Side-chain replacements in a nanobody modelled against Na(+)-translocating NADH-quinone reductase subunit B

The starting design was a 125-residue nanobody (VHH), set against Na(+)-translocating NADH-quinone reductase subunit B from an unclassified Marinobacterium, or possibly one domain of it. All structures and effects described here were computed, and none came from an assay. Numbering is sequential along each chain and follows no antibody scheme.

Target sequence: MKVTIDQLQSQRPKIHELRLKSFECEHYLVQVTTDQGESLVYADNGKPALFRSQLAAKFPFKGLEVARATLEHQSTYNEMIGLDVGSVEPLVVDISLPDADLS

Starting design: DVQLVESGGGSVQAGGSLRLSCAASGKDILILAMGWFRQAPGKEREGVAAGLFLTDRTYYADSVKGRFTVSLDNAENTVYLQMNSLKPEDTALYYCAALVLRTRSRVRLSDEYYWGQGTQVTVSS

This is the structural model for those sequences.
């Protein structure tokens, strides 16, 4: 069963990590880590939730319990689009929590 | 388990055309990108063309630009490579590759590359 924004907002699990996965500049997927493991977040229409800014990606999670927020830069994705496939670990950095952002 | 199923290779005269296809399948996966790579005997593997499933953007090696067209079927997790105006130097083993994200895991989610077995394209003069 897919993990959706509506489910997270209604069930309100502890989110140990909210990870924004950036690719191709200004596109973000969202991954959450909860007690059930790591899951890609889907929109309610059944497609992956896709956002055009970090602020937009965090907004649905305001008011939820989020212990850590991170930004992952997809170097392996960039290698595929550059047609040079290699094994490189993504760069992950801490970012402000959703509740710390001004609207 | 992720599987890539390739088809469409073969032999053709210079100036001819071939169309390759590759379909990805698996449980709880999201295909981020698919692409085509090739390797001729005695040479290093090189990228040919790729498509991004979330944005529909496509990319090409300079050597094939204008002759090859990559296209995507998002609903079928499938990438195609239309190869026109083929030259003998296009002769190679062509591999489909996919960058796949698992959408759920009790362990760590990670992006992984998966490779097909390859399909032979032979272009004779």

The binder's CDR2 lay against target Phe23, Glu24, His27 and Leu29, with binder Arg57 forming a salt bridge to Glu24. CDR3 made backbone hydrogen bonds with the target strand at Glu38 and Leu40. Residues from all three CDRs and the framework met the target's largely hydrophobic helical stretch around Tyr77, Met80 and Ile81, or the nearby loop residues Pro48, Leu83 and Val85. Each step placed replacements in the running best and was compared with it.

Step 1. A50L with D111A was predicted to be neutral and was not kept. Binder Leu50 nestled against target Met80, Ile81 and Leu83, where alanine had made only glancing contact. Binder Ala111 gave up the aspartate's hydrogen bond to target Gln74, but also removed a negative charge near target Glu72. These effects may have offset one another, or each may have been small.

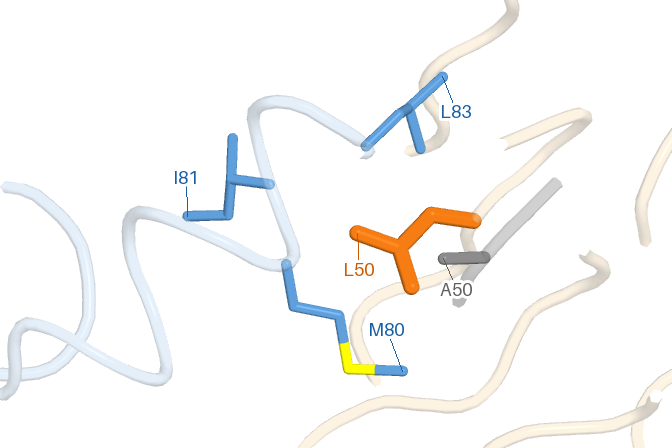
A50L beside target Met80, Ile81 and Leu83, with the old side chain in gray, the new one in orange and target residues in blue. These views use one predicted model apiece and draw its polar contacts as dashes; some don't hold up in repeat predictions, and the text doesn't count them.

Step 2. L54R was expected to hurt greatly. Binder Leu54, in CDR2, had rested on target Phe23 and Leu29, and the variant could not be placed reliably on the target. A charged side chain was probably a poor match for this nonpolar patch.

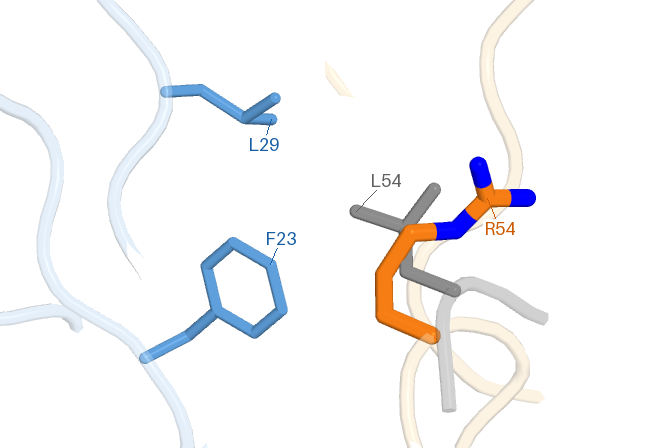
L54R with target Phe23 and Leu29.

Step 3. With T103R and L109Y in CDR3, predicted affinity was lower. Binder Thr103 had paired with the backbone of target Leu40 and touched Tyr42, while binder Leu109 had lain across target Gln31, Glu38 and Ser39. The variant's position was too uncertain to assign contacts. Either larger side chain might have disturbed the loop's fit along the strand.

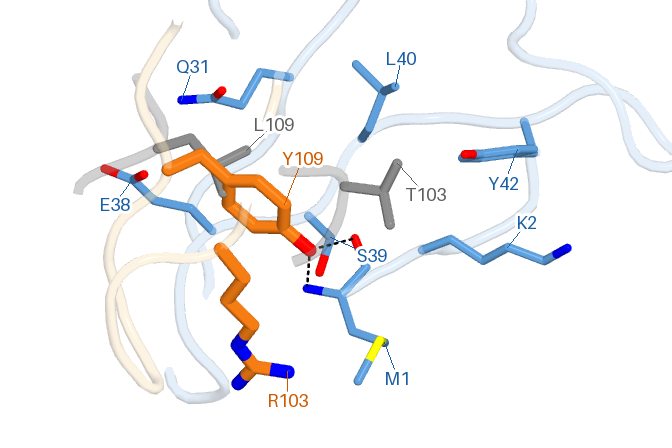
T103R and L109Y with target residues including Met1, Gln31, Glu38, Leu40 and Tyr42.

Step 4. Y59I with T103I left predicted affinity about the same. Binder Ile59 lost the tyrosine's hydrogen bond to target Glu24, kept contact with Ile81 and reached Leu83. Binder Ile103 exchanged target Leu40 and Tyr42 for Met1. The starting design remained the running best.

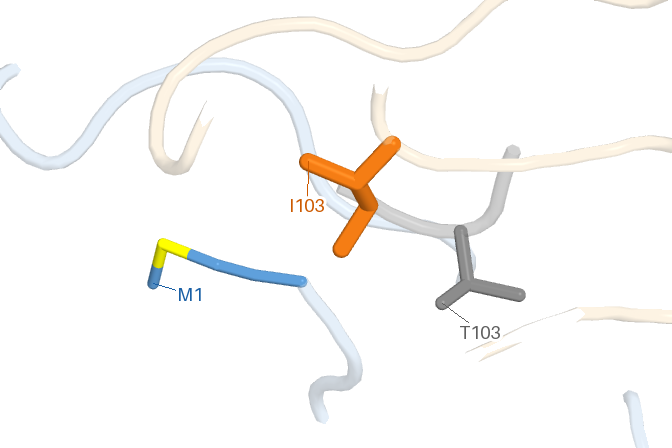
T103I near target Met1, with the old binder superimposed on the new pose.

Step 5. The variant carrying L30M and L52Y was expected to be a much weaker binder. Binder Leu30 had touched target Pro48, and binder Leu52 had sat among target Glu24, Tyr77 and Ile81. No dependable binding arrangement emerged. Either site might have been sensitive to shape, and this step could not distinguish them.

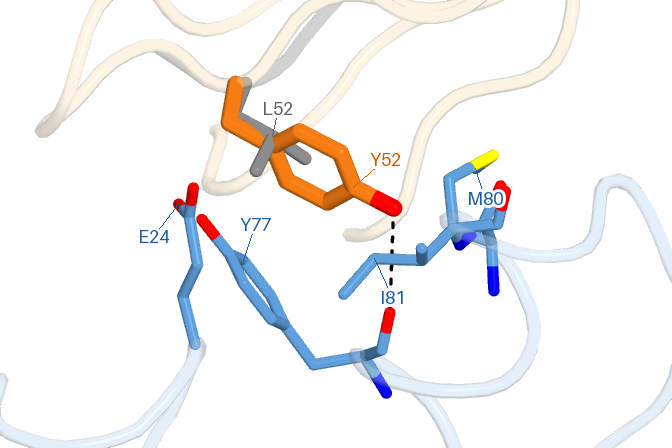
L52Y with target Glu24, Tyr77, Met80 and Ile81.

Step 6. R104D with S105R had no appreciable predicted effect and was set aside. Binder Asp104 lost the arginine's hydrogen bond to the backbone of target Met1, while binder residue 105 switched its backbone pairing from target Glu38 to Met1. Binder Val107 took over at Glu38, and binder Asp28 gained a salt bridge to target Lys2. The CDR3 tip appeared able to settle in more than one way.

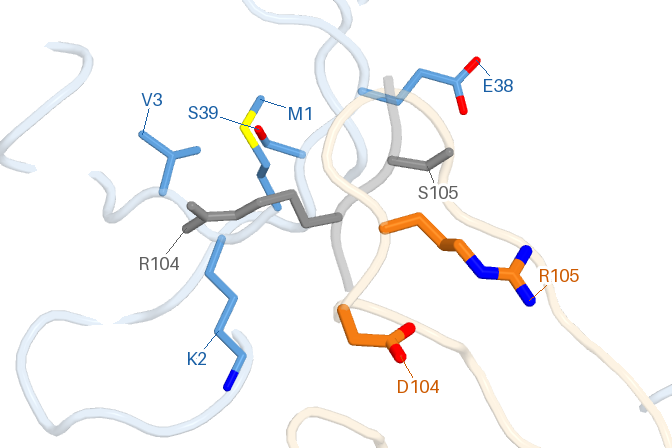
R104D and S105R with target Met1, Lys2, Val3, Glu38 and Ser39.

Step 7. T103L was predicted to be beneficial and gave a new running best. Binder Leu103 lay against target Met1, replacing the threonine's contacts with Leu40 and Tyr42, and binder Val107 paired with the backbone of target Glu38. Binder Asp111 lost its bond to target Gln74, and binder Tyr113 left target Val85. A resettled CDR3 may have been responsible, but similar contacts had appeared in neutral steps 4 and 6, so they did not fully explain the gain.

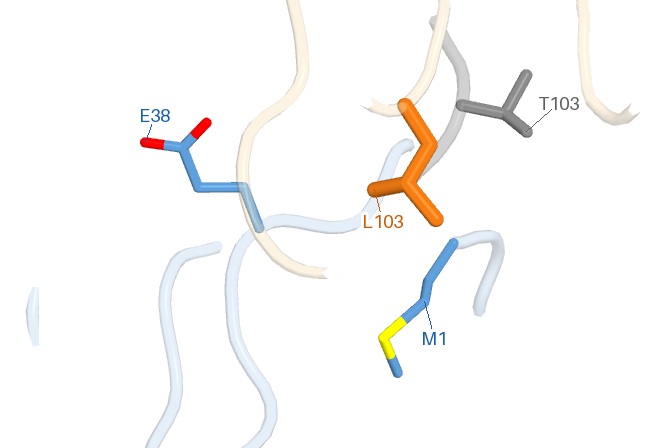
T103L near target Met1 and Glu38, with the old binder superimposed on the new pose.

Step 8. L103N was predicted to be neutral. Binder Asn103 also rested on target Met1, and binder Asp111 recovered its bond to target Gln74. Since a polar residue of similar shape served about as well, hydrophobicity was unlikely to be the main source of leucine's advantage. Leu103 was retained.

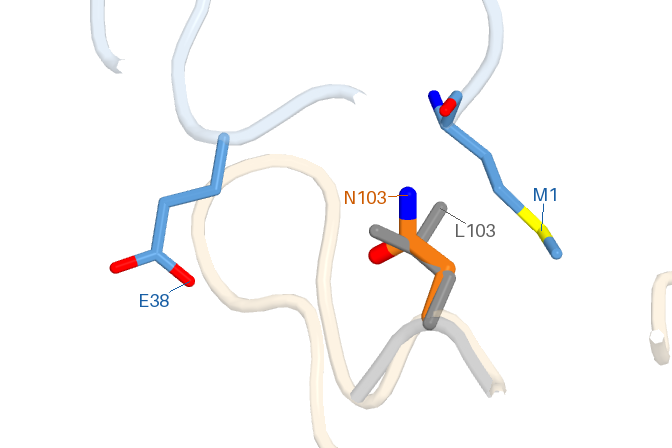
L103N with target Met1 and Glu38.

Step 9. For L30Y with D111K, the predicted effect was strongly negative. Binder Leu30 had contacted target Pro48, and binder Asp111, though near target Glu72, had formed a salt bridge with Lys21. The variant's placement was unreliable. Tyrosine may have crowded the Pro48 site, lysine may have been repelled by Lys21, or both.

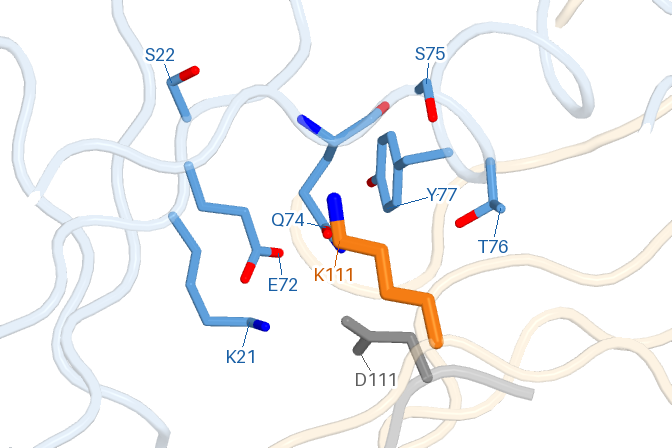
D111K among target residues including Lys21, Glu72, Gln74 and Thr76, with the variant superimposed on the earlier design's pose.

Step 10. T55P was expected to hurt. Binder Pro55 added target Phe23 to the threonine's contact with His27, but neighbouring binder Leu54 left target Phe23 and Leu29 for Pro48 and Tyr77. Proline restricts the backbone, and it probably reshaped CDR2 at the expense of Leu54's hydrophobic seat.

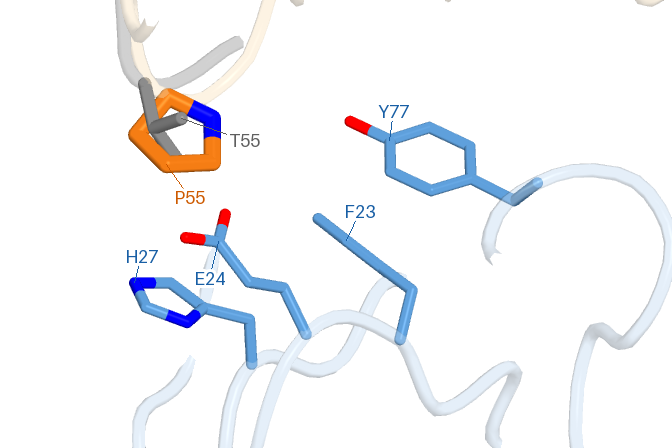
T55P with target Phe23, Glu24, His27 and Tyr77.

Step 11. Predicted affinity was higher with T55I, which was carried forward. Like proline, binder Ile55 reached both target Phe23 and His27, but it did so without displacing binder Leu54. Isoleucine keeps threonine's branched shape while offering more nonpolar surface, which plausibly suited the two rings. The bond from binder Asp111 to target Gln74 also returned.

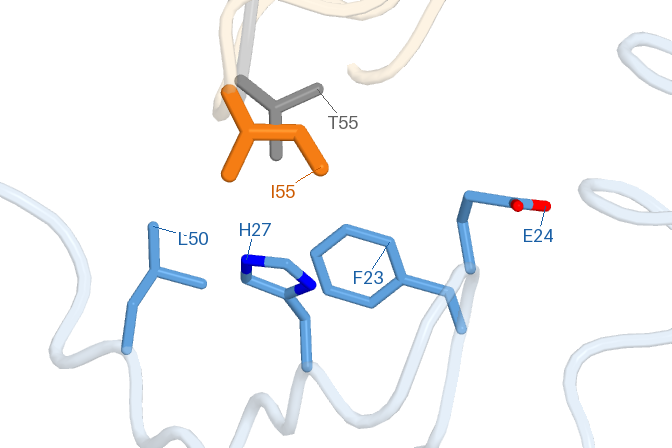
T55I with target Phe23, Glu24, His27 and Leu50.

Step 12. Y113G was predicted to be deleterious. Binder Tyr113, late in CDR3, had lain against target Thr76, Glu79 and Met80 and hydrogen-bonded to the backbone of Thr76 and Met80. Glycine made no lasting contact. Losing a side chain that both covered the helix and bonded to it probably accounted for the decline.

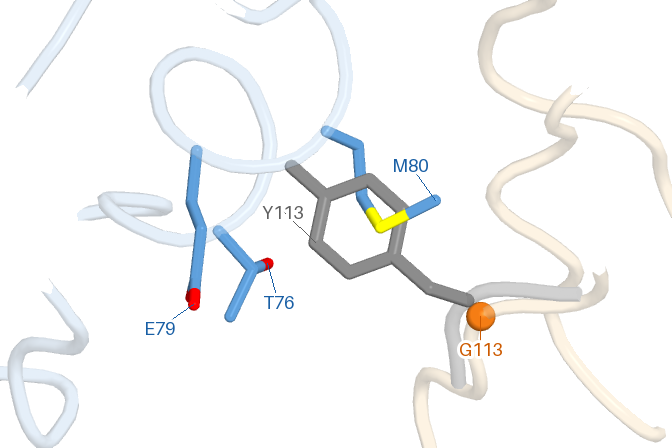
Y113G with target Thr76, Glu79 and Met80.

Step 13. Y59R with A97L was expected to give a stronger binder, and both were carried forward. Binder Arg59 lay along target Ile81 and Leu83, whereas tyrosine had touched Glu24 and Ile81. Binder Leu97 pressed against target Met80 and Val85, where alanine had only grazed Met80. Binder Phe37 shifted from target Met80 to Leu83 and Val85, and binder Tyr113 traded its bond to target Met80 for one to Glu79. Fuller coverage of this hydrophobic patch was a likely cause, though neither replacement was tested alone.

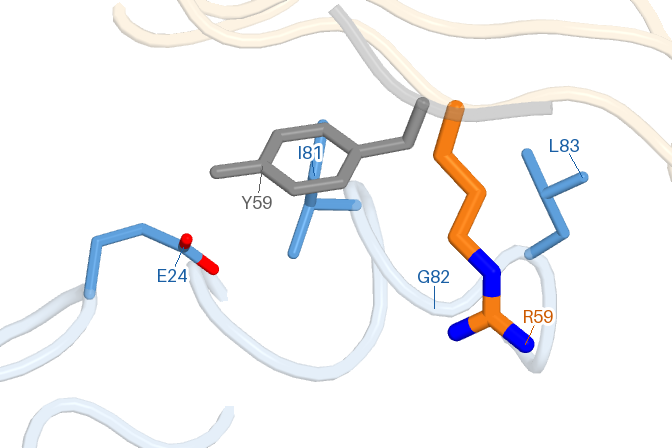
Y59R with target Glu24, Ile81, Gly82 and Leu83.

Step 14. L30A with R59K lowered predicted affinity sharply. Binder Ala30 lost target Pro48 and merely brushed Tyr42, while binder Lys59 kept target Ile81 but lost Leu83. Binder Leu32 also lost its backbone bond to target Tyr77, and binder Leu103 lost the backbone pairing with target Met1 and contact with Leu40 that it had by then acquired. Such scattered losses suggested a broader shift, which could not be assigned to one replacement.

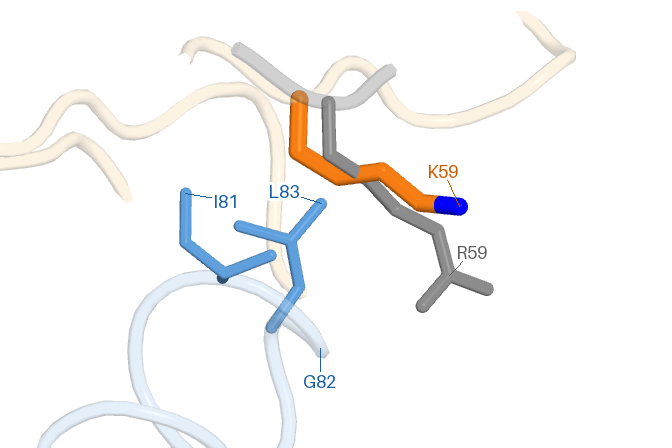
R59K with target Ile81, Gly82 and Leu83.

Step 15. R59Y with R106G was predicted to be neutral and was not adopted. Binder Tyr59 hydrogen-bonded to target Glu24 and touched Ile81, giving up Leu83. Neither arginine nor glycine at binder position 106 engaged the target persistently. The tolerated return to tyrosine suggested that Leu97 mattered more in step 13, although R106G left that inference uncertain.

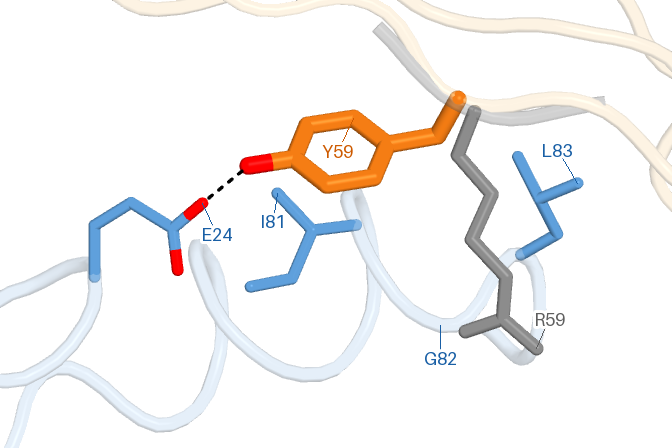
R59Y with target Glu24, Ile81, Gly82 and Leu83.

Step 16. L30M alone was expected to hurt severely. Binder Met30 kept the contact with target Pro48 and added Leu40, so the contacts did not explain the loss. Leucine's compact, branched shape may have positioned CDR1 better. This was consistent with the large declines in steps 5, 9 and 14, all of which had also replaced Leu30.

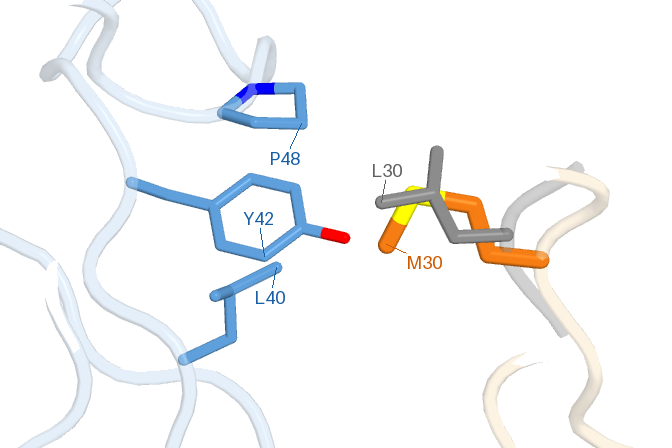
L30M with target Leu40, Tyr42 and Pro48.

Step 17. The predicted effect of F53I with R106T was negative. Binder residue 53 only skimmed target Tyr77 before and after. Binder Thr106 came faintly into contact with target Met1, Gln36 and Gly37, where arginine had had no regular partner. These marginal contacts offered no explanation, and an effect on loop shape remained possible.

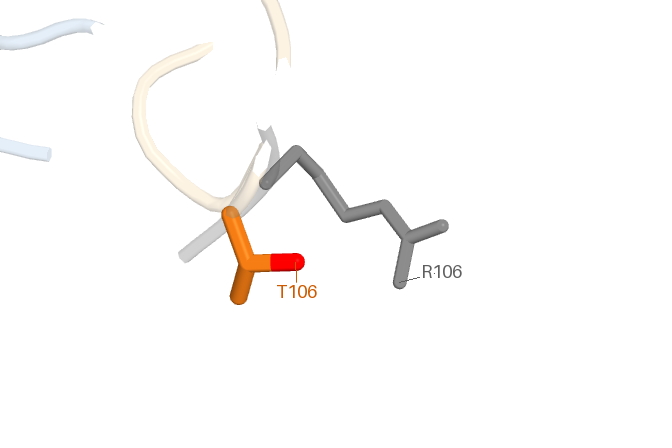
R106T, with no target residue close enough to be drawn.

Step 18. G35Y was predicted to be strongly deleterious. Binder Tyr35, at the end of CDR1, made fuller contact with target Met80 than glycine had. However, binder Leu32, Ala33 and Phe37 lost their packing against target Tyr77, Met80 and Leu83, respectively. The ring probably wedged the surfaces apart, and new salt bridges from binder Arg59 to target Glu24 and binder Asp111 to target Lys21 did not compensate.

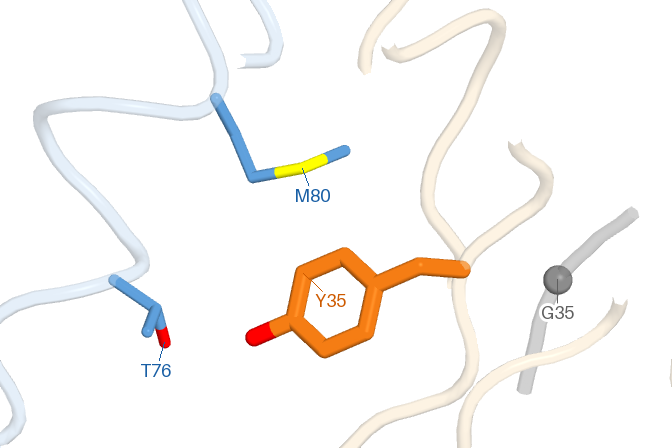
G35Y with target Thr76 and Met80.

Step 19. D111N left predicted affinity essentially unchanged. Binder Asp111 had hydrogen-bonded to target Gln74 and Thr76, and asparagine kept the bond to Thr76. Neither the charge nor the Gln74 bond appeared essential. The running best kept its aspartate.

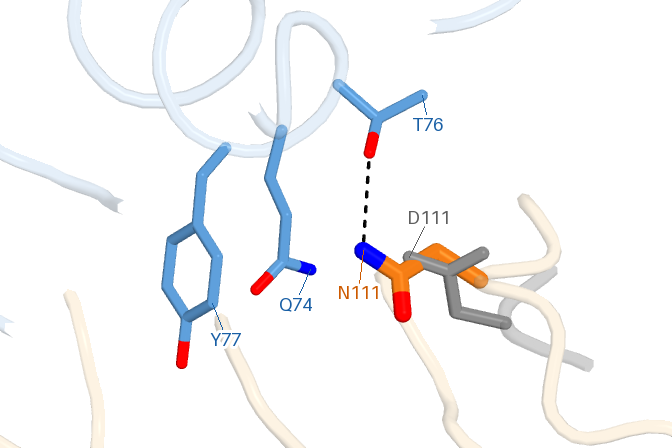
D111N with target Gln74, Thr76 and Tyr77.

The best design overall was that of step 13, carrying T55I, Y59R, A97L and T103L. It was expected to be a much stronger binder than the starting design, although its interface was modelled with only moderate confidence.

Final design: DVQLVESGGGSVQAGGSLRLSCAASGKDILILAMGWFRQAPGKEREGVAAGLFLIDRTRYADSVKGRFTVSLDNAENTVYLQMNSLKPEDTALYYCLALVLRLRSRVRLSDEYYWGQGTQVTVSS

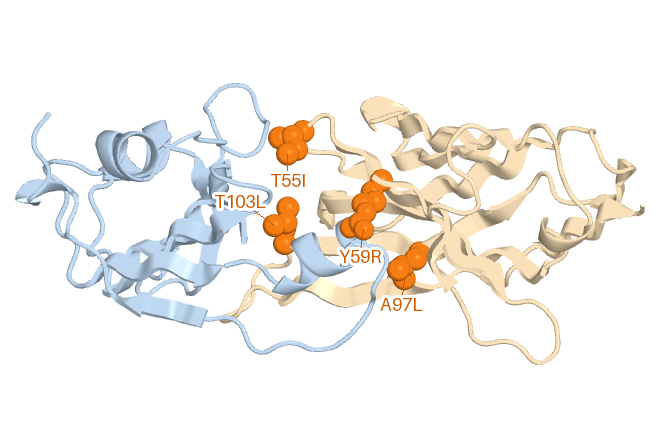
The whole final complex, with the target in pale blue, the binder in pale orange and side chains differing from the start as orange spheres.

The predictions favored well-fitted nonpolar contact on two target surfaces. At target Phe23, His27 and Leu29, they favored aliphatic CDR2 residues, namely binder Leu54 and Ile55. At the helix and loop from target Thr76 to Val85, they favored the ring and hydroxyl of binder Tyr113 and probably a leucine at binder position 97, with room left at Gly35. Binder Leu30, against target Pro48, was preferred to even the similar methionine. Leucine or asparagine served at binder position 103, near target Met1, while positions 59, 104 to 106 and 111 accepted some changes in chemistry, mostly tested in pairs.

The predictions disfavored replacing binder Leu30, placing arginine at 54 or proline at 55, putting a bulky ring at 35, and removing the side chain at 113. Added contacts or salt bridges did not rescue variants that displaced the existing hydrophobic packing.